# Substitutions in an antibody Fv directed at a DUF551 protein

The target is a DUF551 domain-containing protein from Enterobacteriaceae.

Target sequence: MGWIKCSDKLPDDDDFVLIWPLPDFGVELHVGQYGCFGKKGHGWYAQVYEHYSGVEFHPIVVTHWQPLPEPPTE

Starting Fv, numbered sequentially along each chain: VH: QVQLVQSGAEVKKPGASVKVSCKASGYLFLLYNIHWVRQAPGQGLEWMGRIQPFDGDAKYAPRLQDRVTMTRDTSTSTVYMELSSLRSEDTAVYYCARSSGIGLDYWGQGTTVTVSS VL: DVVMTQSPLSLPVTLGQPASISCKSSQSLVDINGENRLNWFQQRPGQSPRRLIYWASDRASGVPDRFSGSGSGTDFTLKISRVEAEDVGVYYCMQTFQLPRTFGQGTRLEIK

Predicted complex (target, then binder):
């Protein structure tokens, strides 16, 4: 499965996909969503757990994506 | 292998509720959204909503929004769809389906719900 | 809601002959990148639906190359180049442009 340019194609809204490049806020977050989450507008987001506020949608810059890999078959 | 296994057939009276389960296996349950789609006898497909197992967030078809609830149990990798105030027109086969970012790639076997007096 | 209209609703086909199914949407399904947000599904008798095509023209994994999708904007077509007995069933288009997701009424393909 190869990387798909966001300028060519976008995933279905809200679905989790592998993303590139990695976000710059410190955690190895390889999964993101393209969608409209609350008041932050339509775009690319990573879900992060924030102390005291719970899960938050952080806007990120994504240039490539791909569907999550299928599980191994042995 | 990815599997979605649904609960068995239900017969209900008008005004009751039904709760259909969809147990997922063979993939990372929290990272794939699950959609519910129903099909009345001899009719086409109707999208009911989707649930995000990661955080439990759900979005519903506006026509069903006041009667449908979708939940999940992360410990059993199971999603649920509950439809209340049942009417005869709710008689249908109910499907769960996994979303992969490029469509609904795996479907459950379907659960027949019959609503009759 | 986006209304999806399929034609024909019933399609008898001779084995080995081509089949063509039309799907029209009440509004454009083209996203900001020019990609058409349309899927095709097959439902064989007594089975759950199966994804055939996504993004109007891309075949899903495991789908035979005799199935092809085309179209843009509001007009889309699913083609089967040579119908086989296993292709009997109902075919649905579904838009993925917005919520709620909506399906066409279905096209029943039968071998005559």
């Amino acid at each position: 499965m190869g990387w798909i340019k966001c300028s060519d194609k976008l995933p279905d809204d809200d679905d989790f996909v592998l993303i590139w490049p990695l976000p710059d806020f410190g955690v190895e977050l390889h999964v993101g969503q393209y969608g409209c989450f609350g008041k932050k507008g339509h775009g690319w987001y990573a879900q992060v757990y924030e102390h005291y506020s719970g899960v938050e949608f952080h806007p990120i810059v994504v240039t490539h994506w791909q569907p999550l890999p299928e599980p191994p078959t042995e | 292998q990815v599997q979605l296994v649904q609960s068995g057939a239900e017969v209900k009276k008008p005004g009751a509720s039904v709760k259909v389960s969809c147990k997922a296996s063979g993939y990372l349950f929290l990272l794939y959204n699950i959609h519910w789609v129903r099909q009345a006898p001899g009719q086409g497909l109707e999208w009911m909503g989707r649930i995000q197992p990661f955080d439990g967030d759900a979005k519903y078809a506006p026509r069903l929004q006041d009667r449908v609830t979708m939940t999940r149990d992360t410990s059993t990798s199971t999603v649920y769809m509950e439809l209340s105030s049942l009417r005869s027109e709710d008689t249908a086969v109910y499907y769960c389906a996994r979303s992969s970012g490029i469509g609904l790639d795996y479907w459950g076997q379907g659960t027949t719900v019959t609503v009759s007096s | 809601d986006v209304v999806m209209t399929q034609s024909p609703l019933s399609l008898p086909v001779t084995l080995g002959q081509p089949a063509s199914i039309s799907c029209k949407s009440s509004q454009s399904l083209v996203d900001i990148n020019g990609e058409n947000r349309l899927n095709w599904f097959q439902q064989r008798p007594g089975q759950s639906p199966r994804r055939l095509i996504y993004w109007a023209s891309d075949r899903a994994s495991g789908v035979p190359d005799r199935f092809s999708g085309s179209g843009s904007g509001t007009d889309f077509t699913l083609k089967i180049s040579r119908v086989e007995a296993e292709d009997v069933g109902v075919y649905y288009c579904m838009q993925t442009f917005q919520l709620p997701r909506t399906f066409g009424q279905g096209t029943r393909l039968e071998i005559k």

All structures and binding effects described here are computed predictions, not experimental measurements.

## Mutant 1: VL R37W

When VL R37W is introduced into the starting design, our first template, predicted binding declines. In CDR-L1, R37 forms a salt bridge with target D12 and hydrogen-bonds to the backbone of target L10 and P11. The mutant cannot be placed reliably, but tryptophan lacks the charge and probably cannot reproduce this network. We keep R37.

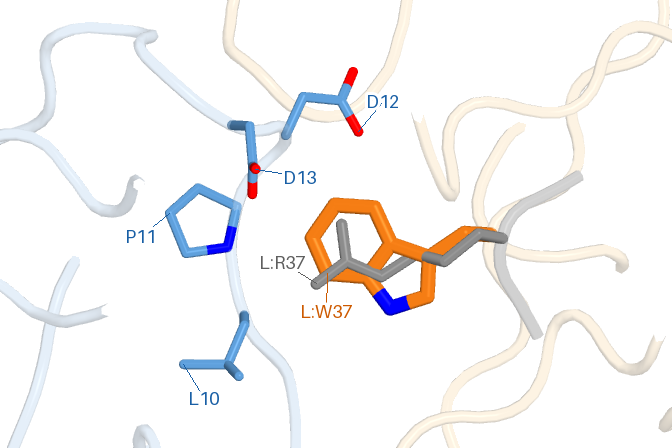
VL R37W overlaid on the template pose, with the old side chain gray, the new one orange and target L10, P11, D12 and D13 blue. Only one of the repeated predictions is pictured each time, with dashes for its possible hydrogen bonds; some don't hold up in repeat predictions, and the text doesn't count them.

## Mutant 2: VL E35R and W55S

With VL E35R and W55S, binding is predicted to be looser than the template's. E35 in CDR-L1 lies against target K9, while W55 in CDR-L2 contacts target K9 and W65. The new geometry is uncertain. Arginine may repel the lysine, or serine may leave a gap, and neither substitution is retained.

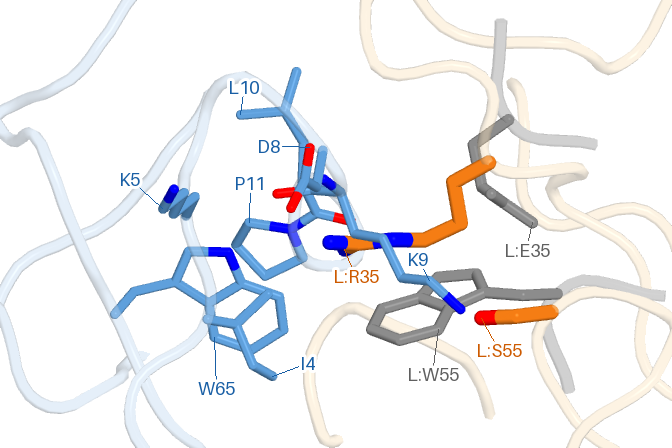
VL E35R and W55S overlaid on the template pose, near target D8, K9 and W65.

## Mutant 3: VH G101Y

Should the binder carry VH G101Y, its affinity is expected to fall. The backbone of this CDR-H3 glycine hydrogen-bonds to target D15 and to the backbone of target D12. No dependable structure emerges for the mutant, but so close an approach probably leaves little room for a ring. Glycine stays.

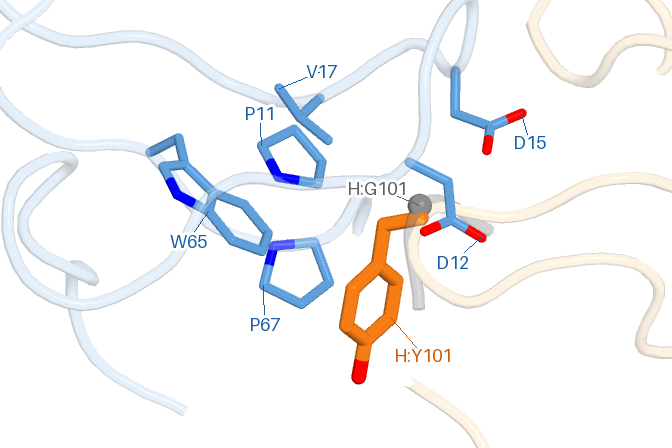
VH G101Y among target D12, D15, W65 and P67.

## Mutant 4: VL N33K

After VL N33K, predicted affinity is higher. In CDR-L1, asparagine touches target S7 and L10 and hydrogen-bonds to the backbone of target C6. Lysine keeps the packing and loses the hydrogen bond, so the contacts do not explain the gain, although a positive charge may suit this acidic target. This mutant becomes the template.

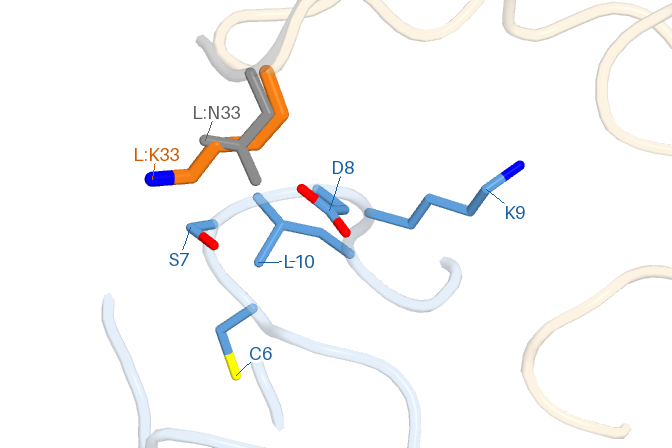
VL N33K beside target C6, S7, D8 and L10.

## Mutant 5: VH S99F

When VH S99F enters the template, predicted binding declines sharply. The hydroxyl of S99 in CDR-H3 hydrogen-bonds to target D15. Phenylalanine, whose placement is unresolved, has no hydroxyl and may also crowd this polar site. The template is unchanged.

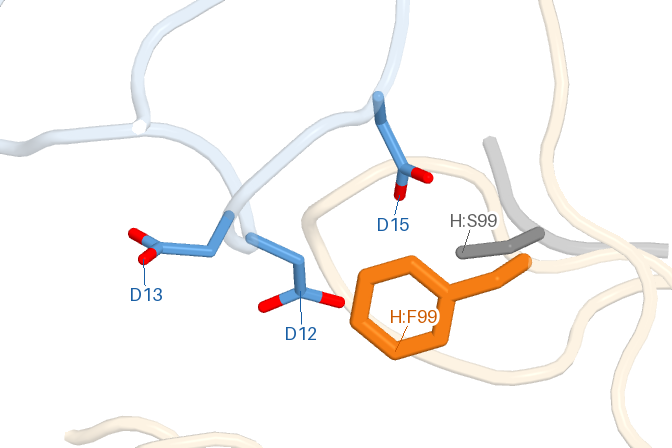
VH S99F overlaid on the template pose, near target D12, D13 and D15.

## Mutant 6: VH L104K

VH L104K is flagged as probably binding far more loosely than the template. L104 makes no consistent contact with the target, and the mutant has no reliable binding geometry, so direct contacts offer no explanation. The predicted loss may mean that leucine supports the shape of CDR-H3. We keep it.

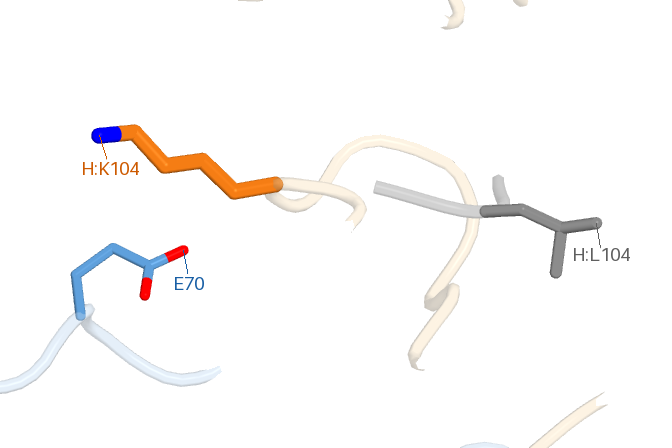
VH L104K overlaid on the template pose, with target E70.

## Mutant 7: VH G103T and VL K33N

Should the Fv carry VH G103T and VL K33N, its affinity is predicted to fall steeply. The backbone of G103 in CDR-H3 hydrogen-bonds to target D12, and K33 rests against target S7 and L10. The new contacts are uncertain. Branched threonine may distort the loop, but the reversion also undoes an earlier gain, so the blame cannot be apportioned. Both are discarded.

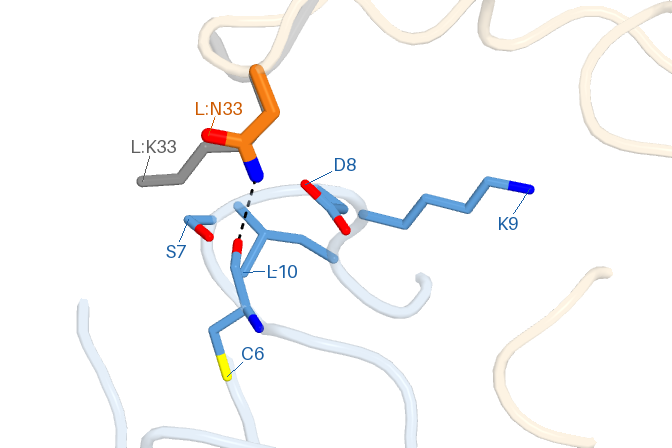
VL K33N beside target C6, S7 and L10.

## Mutant 8: VH L31E

After VH L31E, computed affinity is much lower. L31 in CDR-H1 sits against the hydrophobic target residues F16 and L68. Although the mutant cannot be positioned with confidence, burying a carboxylate there would probably be costly, particularly on an acidic target. Leucine remains in the template.

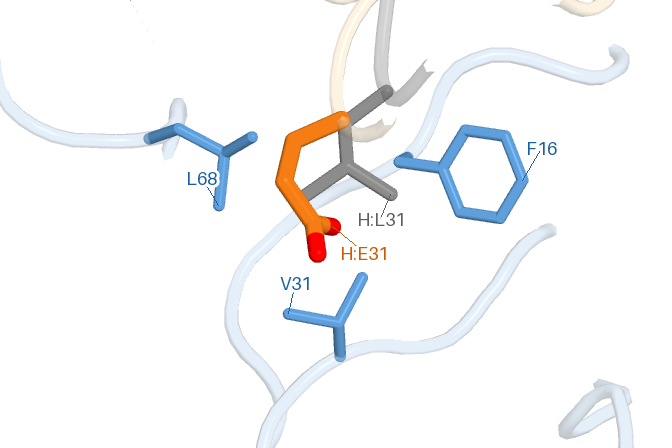
VH L31E near target F16, V31 and L68.

## Mutant 9: VH G101N

When VH G101N is introduced, modelled binding weakens greatly. Whether the backbone hydrogen bonds to target D12 and D15 survive is unclear. A modest polar side chain fares poorly here, as the aromatic one does, suggesting that the site needs glycine's small size or conformational freedom. The substitution is rejected.

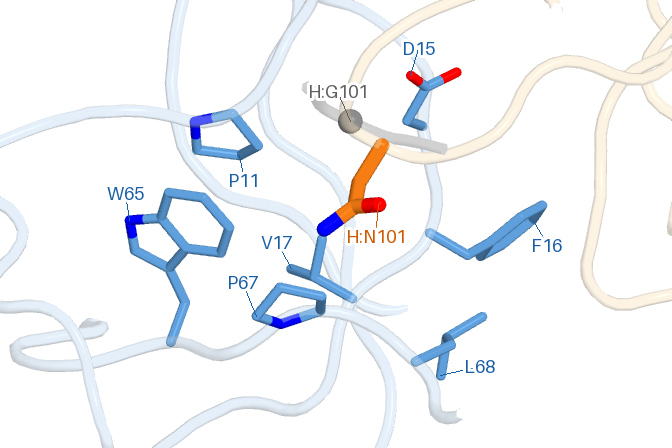
VH G101N among target D15, V17, W65 and P67.

## Mutant 10: VH S99F and S100Q

The pair VH S99F and S100Q is predicted to bind far more loosely than the template. S99 hydrogen-bonds to target D15, whereas its CDR-H3 neighbour S100 only grazes target D15 and P67. Neither replacement can be located reliably. Because S99F alone causes a large loss, we learn little about glutamine, and both serines stay.

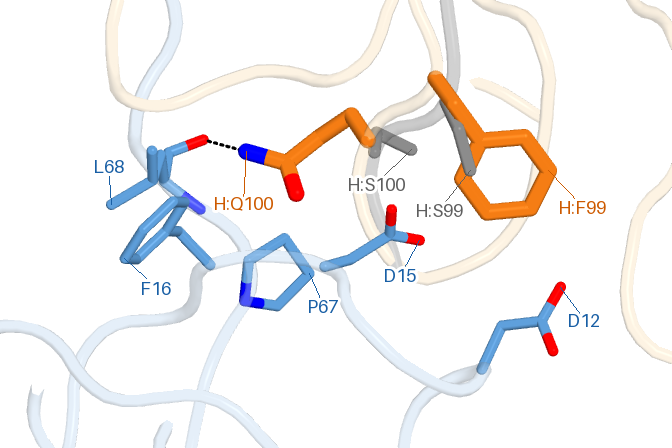
VH S99F and S100Q near target D12, D15 and P67.

## Mutant 11: VL E35W

Should the binder carry VL E35W, its affinity is expected to drop. In the current template, E35 forms a salt bridge with target K9. Tryptophan instead lies against target D8 and K9 and hydrogen-bonds to the D8 backbone. These contacts may not repay the cost of fitting a bulky ring into a polar site. The template stands.

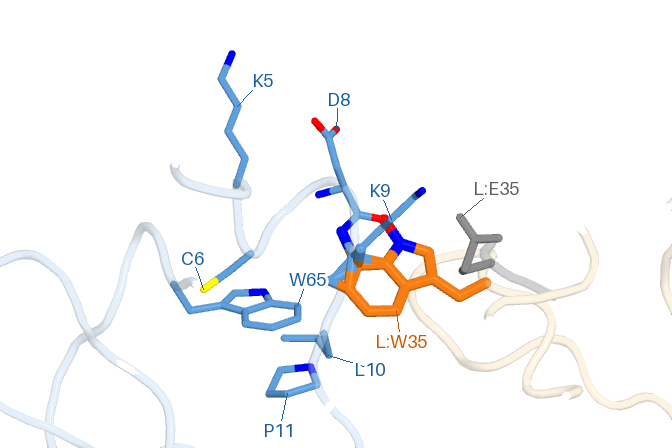
VL E35W beside target D8, K9 and L10.

## Mutant 12: VH L31F and VL E35Q

After VH L31F and VL E35Q, predicted affinity is higher. F31 contacts target F16 but, unlike leucine, not target L68. Q35 stays against target K9 without the salt bridge, which therefore appears dispensable. Aromatic packing on F16 could account for the gain, but neither substitution is tested alone. Both enter the template.

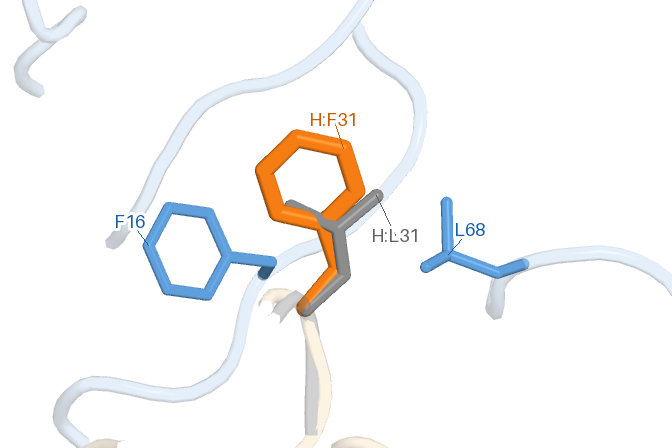
VH L31F with target F16 and L68.

## Mutant 13: VH R98Y and VL R37S

When VH R98Y and VL R37S are introduced together, predicted binding declines sharply. R98 in CDR-H3 forms a salt bridge with target E70, while R37 engages target D12 and the adjacent backbone. The mutant's arrangement is uncertain, but neither replacement can supply an ion pair, and either loss could matter. Both arginines are kept.

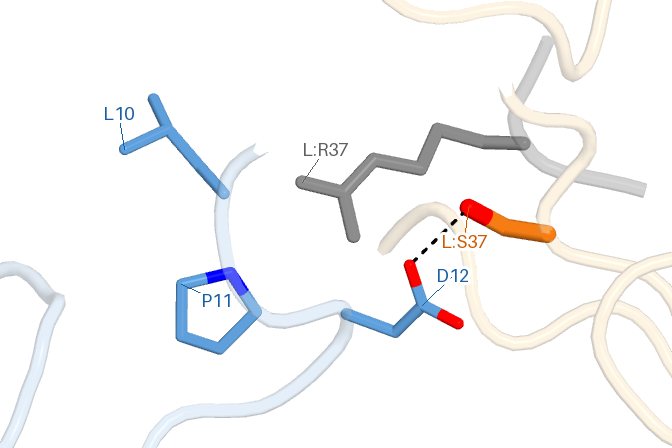
VL R37S near target L10, P11 and D12.

## Mutant 14: VH G101H and VL D58G

With VH G101H and VL D58G, the prediction is for much looser binding. G101 approaches target D12 and D15 through its backbone, and D58 in CDR-L2 forms a salt bridge with target K9. No trustworthy pose is obtained. Crowding by histidine would fit the other G101 mutants, though removing the aspartate may contribute. Neither is carried forward.

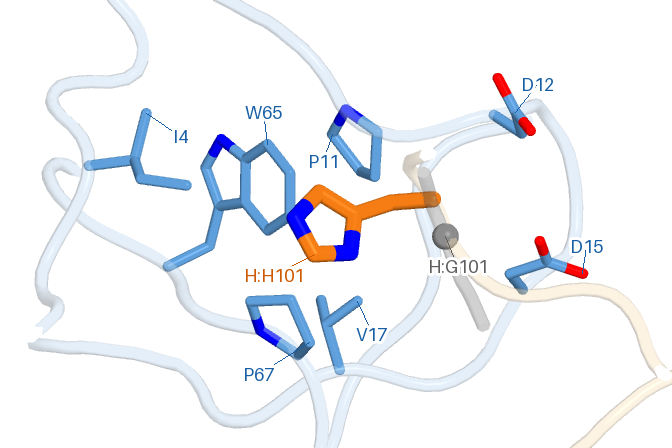
VH G101H overlaid on the template pose, among target D12, D15, W65 and P67.

## Mutant 15: VH R50K and VL R37E

Should the Fv carry VH R50K and VL R37E, its affinity is predicted to fall greatly. K50 in CDR-H2 preserves the salt bridge to target D14, whereas E37 gives up arginine's bonds and puts a negative charge beside target D12. Elsewhere, VH N33 loses its hydrogen bond to the target D14 backbone, and VL Q35 gains one to the target L10 backbone. Charge reversal is the likelier cause, though it is not isolated. The pair is rejected.

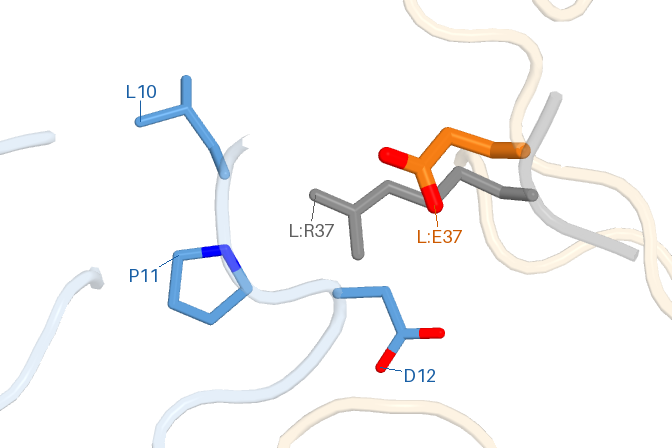
VL R37E near target L10, P11 and D12.

## Mutant 16: VH Q52M

After VH Q52M, computed affinity is higher. In CDR-H2, glutamine touches target F16 and hydrogen-bonds to target Q33. Methionine keeps only the F16 contact, suggesting that a nonpolar partner for this ring is worth more than the hydrogen bond. This mutant becomes the template.

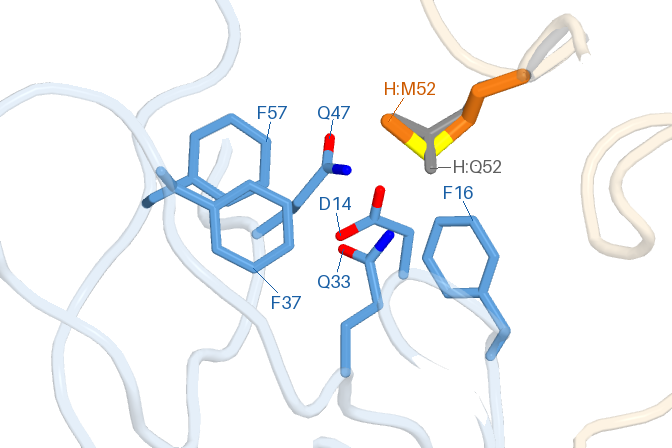
VH Q52M near target D14, F16 and Q33.

## Mutant 17: VH F31L and VL K33N

When VH F31L and VL K33N are introduced, predicted binding declines steeply. L31 regains target L68 alongside F16. VL N33 recovers its hydrogen bond to the target C6 backbone and touches target S7, D8 and L10, while VL I32 loses contact with L10. These contacts hardly explain so large a loss. The result agrees with mutant 4 but does not isolate the contribution of F31. Both reversions are discarded.

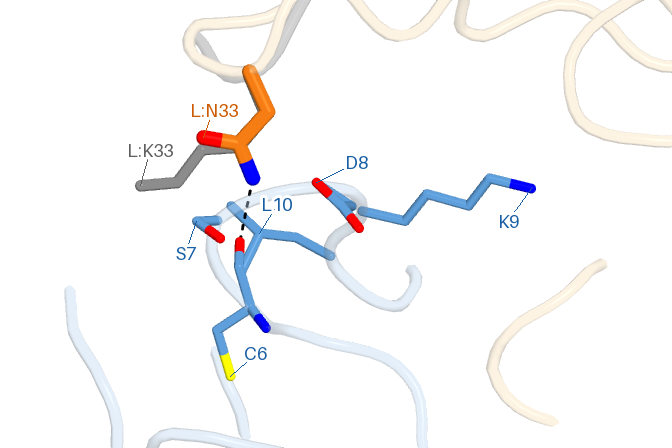
VL K33N beside target C6, S7, D8 and L10.

## The final design and what the target wants

The best design is mutant 16, carrying VH L31F and Q52M with VL N33K and E35Q. It is predicted to bind far better than the starting Fv, and its interface is modelled with moderate confidence.

Final sequence: VH: QVQLVQSGAEVKKPGASVKVSCKASGYLFLFYNIHWVRQAPGQGLEWMGRIMPFDGDAKYAPRLQDRVTMTRDTSTSTVYMELSSLRSEDTAVYYCARSSGIGLDYWGQGTTVTVSS VL: DVVMTQSPLSLPVTLGQPASISCKSSQSLVDIKGQNRLNWFQQRPGQSPRRLIYWASDRASGVPDRFSGSGSGTDFTLKISRVEAEDVGVYYCMQTFQLPRTFGQGTRLEIK

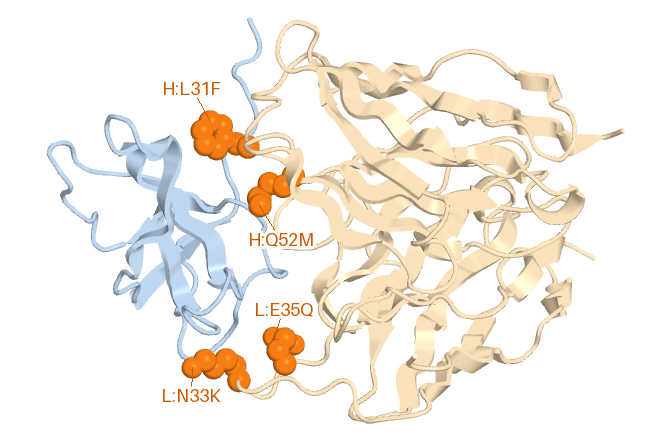
The final complex, with the target pale blue, the Fv pale orange and side chains that differ from the start as orange spheres.

The predictions favor polar and positive partners for the acidic loop bearing target D12, D14 and D15. VL R37 pairs with D12, and VH R50 and K59 pair with D14. CDR-H3 approaches closely through the small residues VH S99, G101 and G103, with VH L104 perhaps supporting the loop.

Around target F16, they favor hydrophobic side chains, here VH F31, M52 and F54, although only methionine's benefit is shown separately. VH I102 and VL W55 cover target W65. Along target S7 to L10, the preferred design has lysine at VL 33 and glutamine at VL 35, while VL D58 pairs with target K9.

The predictions argue against adding a side chain at VH 101, placing a large ring at VH 99 or VL 35, introducing charge at VH 31 or 104, or replacing VL R37. Extra contacts alone are a poor guide, since every accepted mutant gives up a hydrogen bond or salt bridge.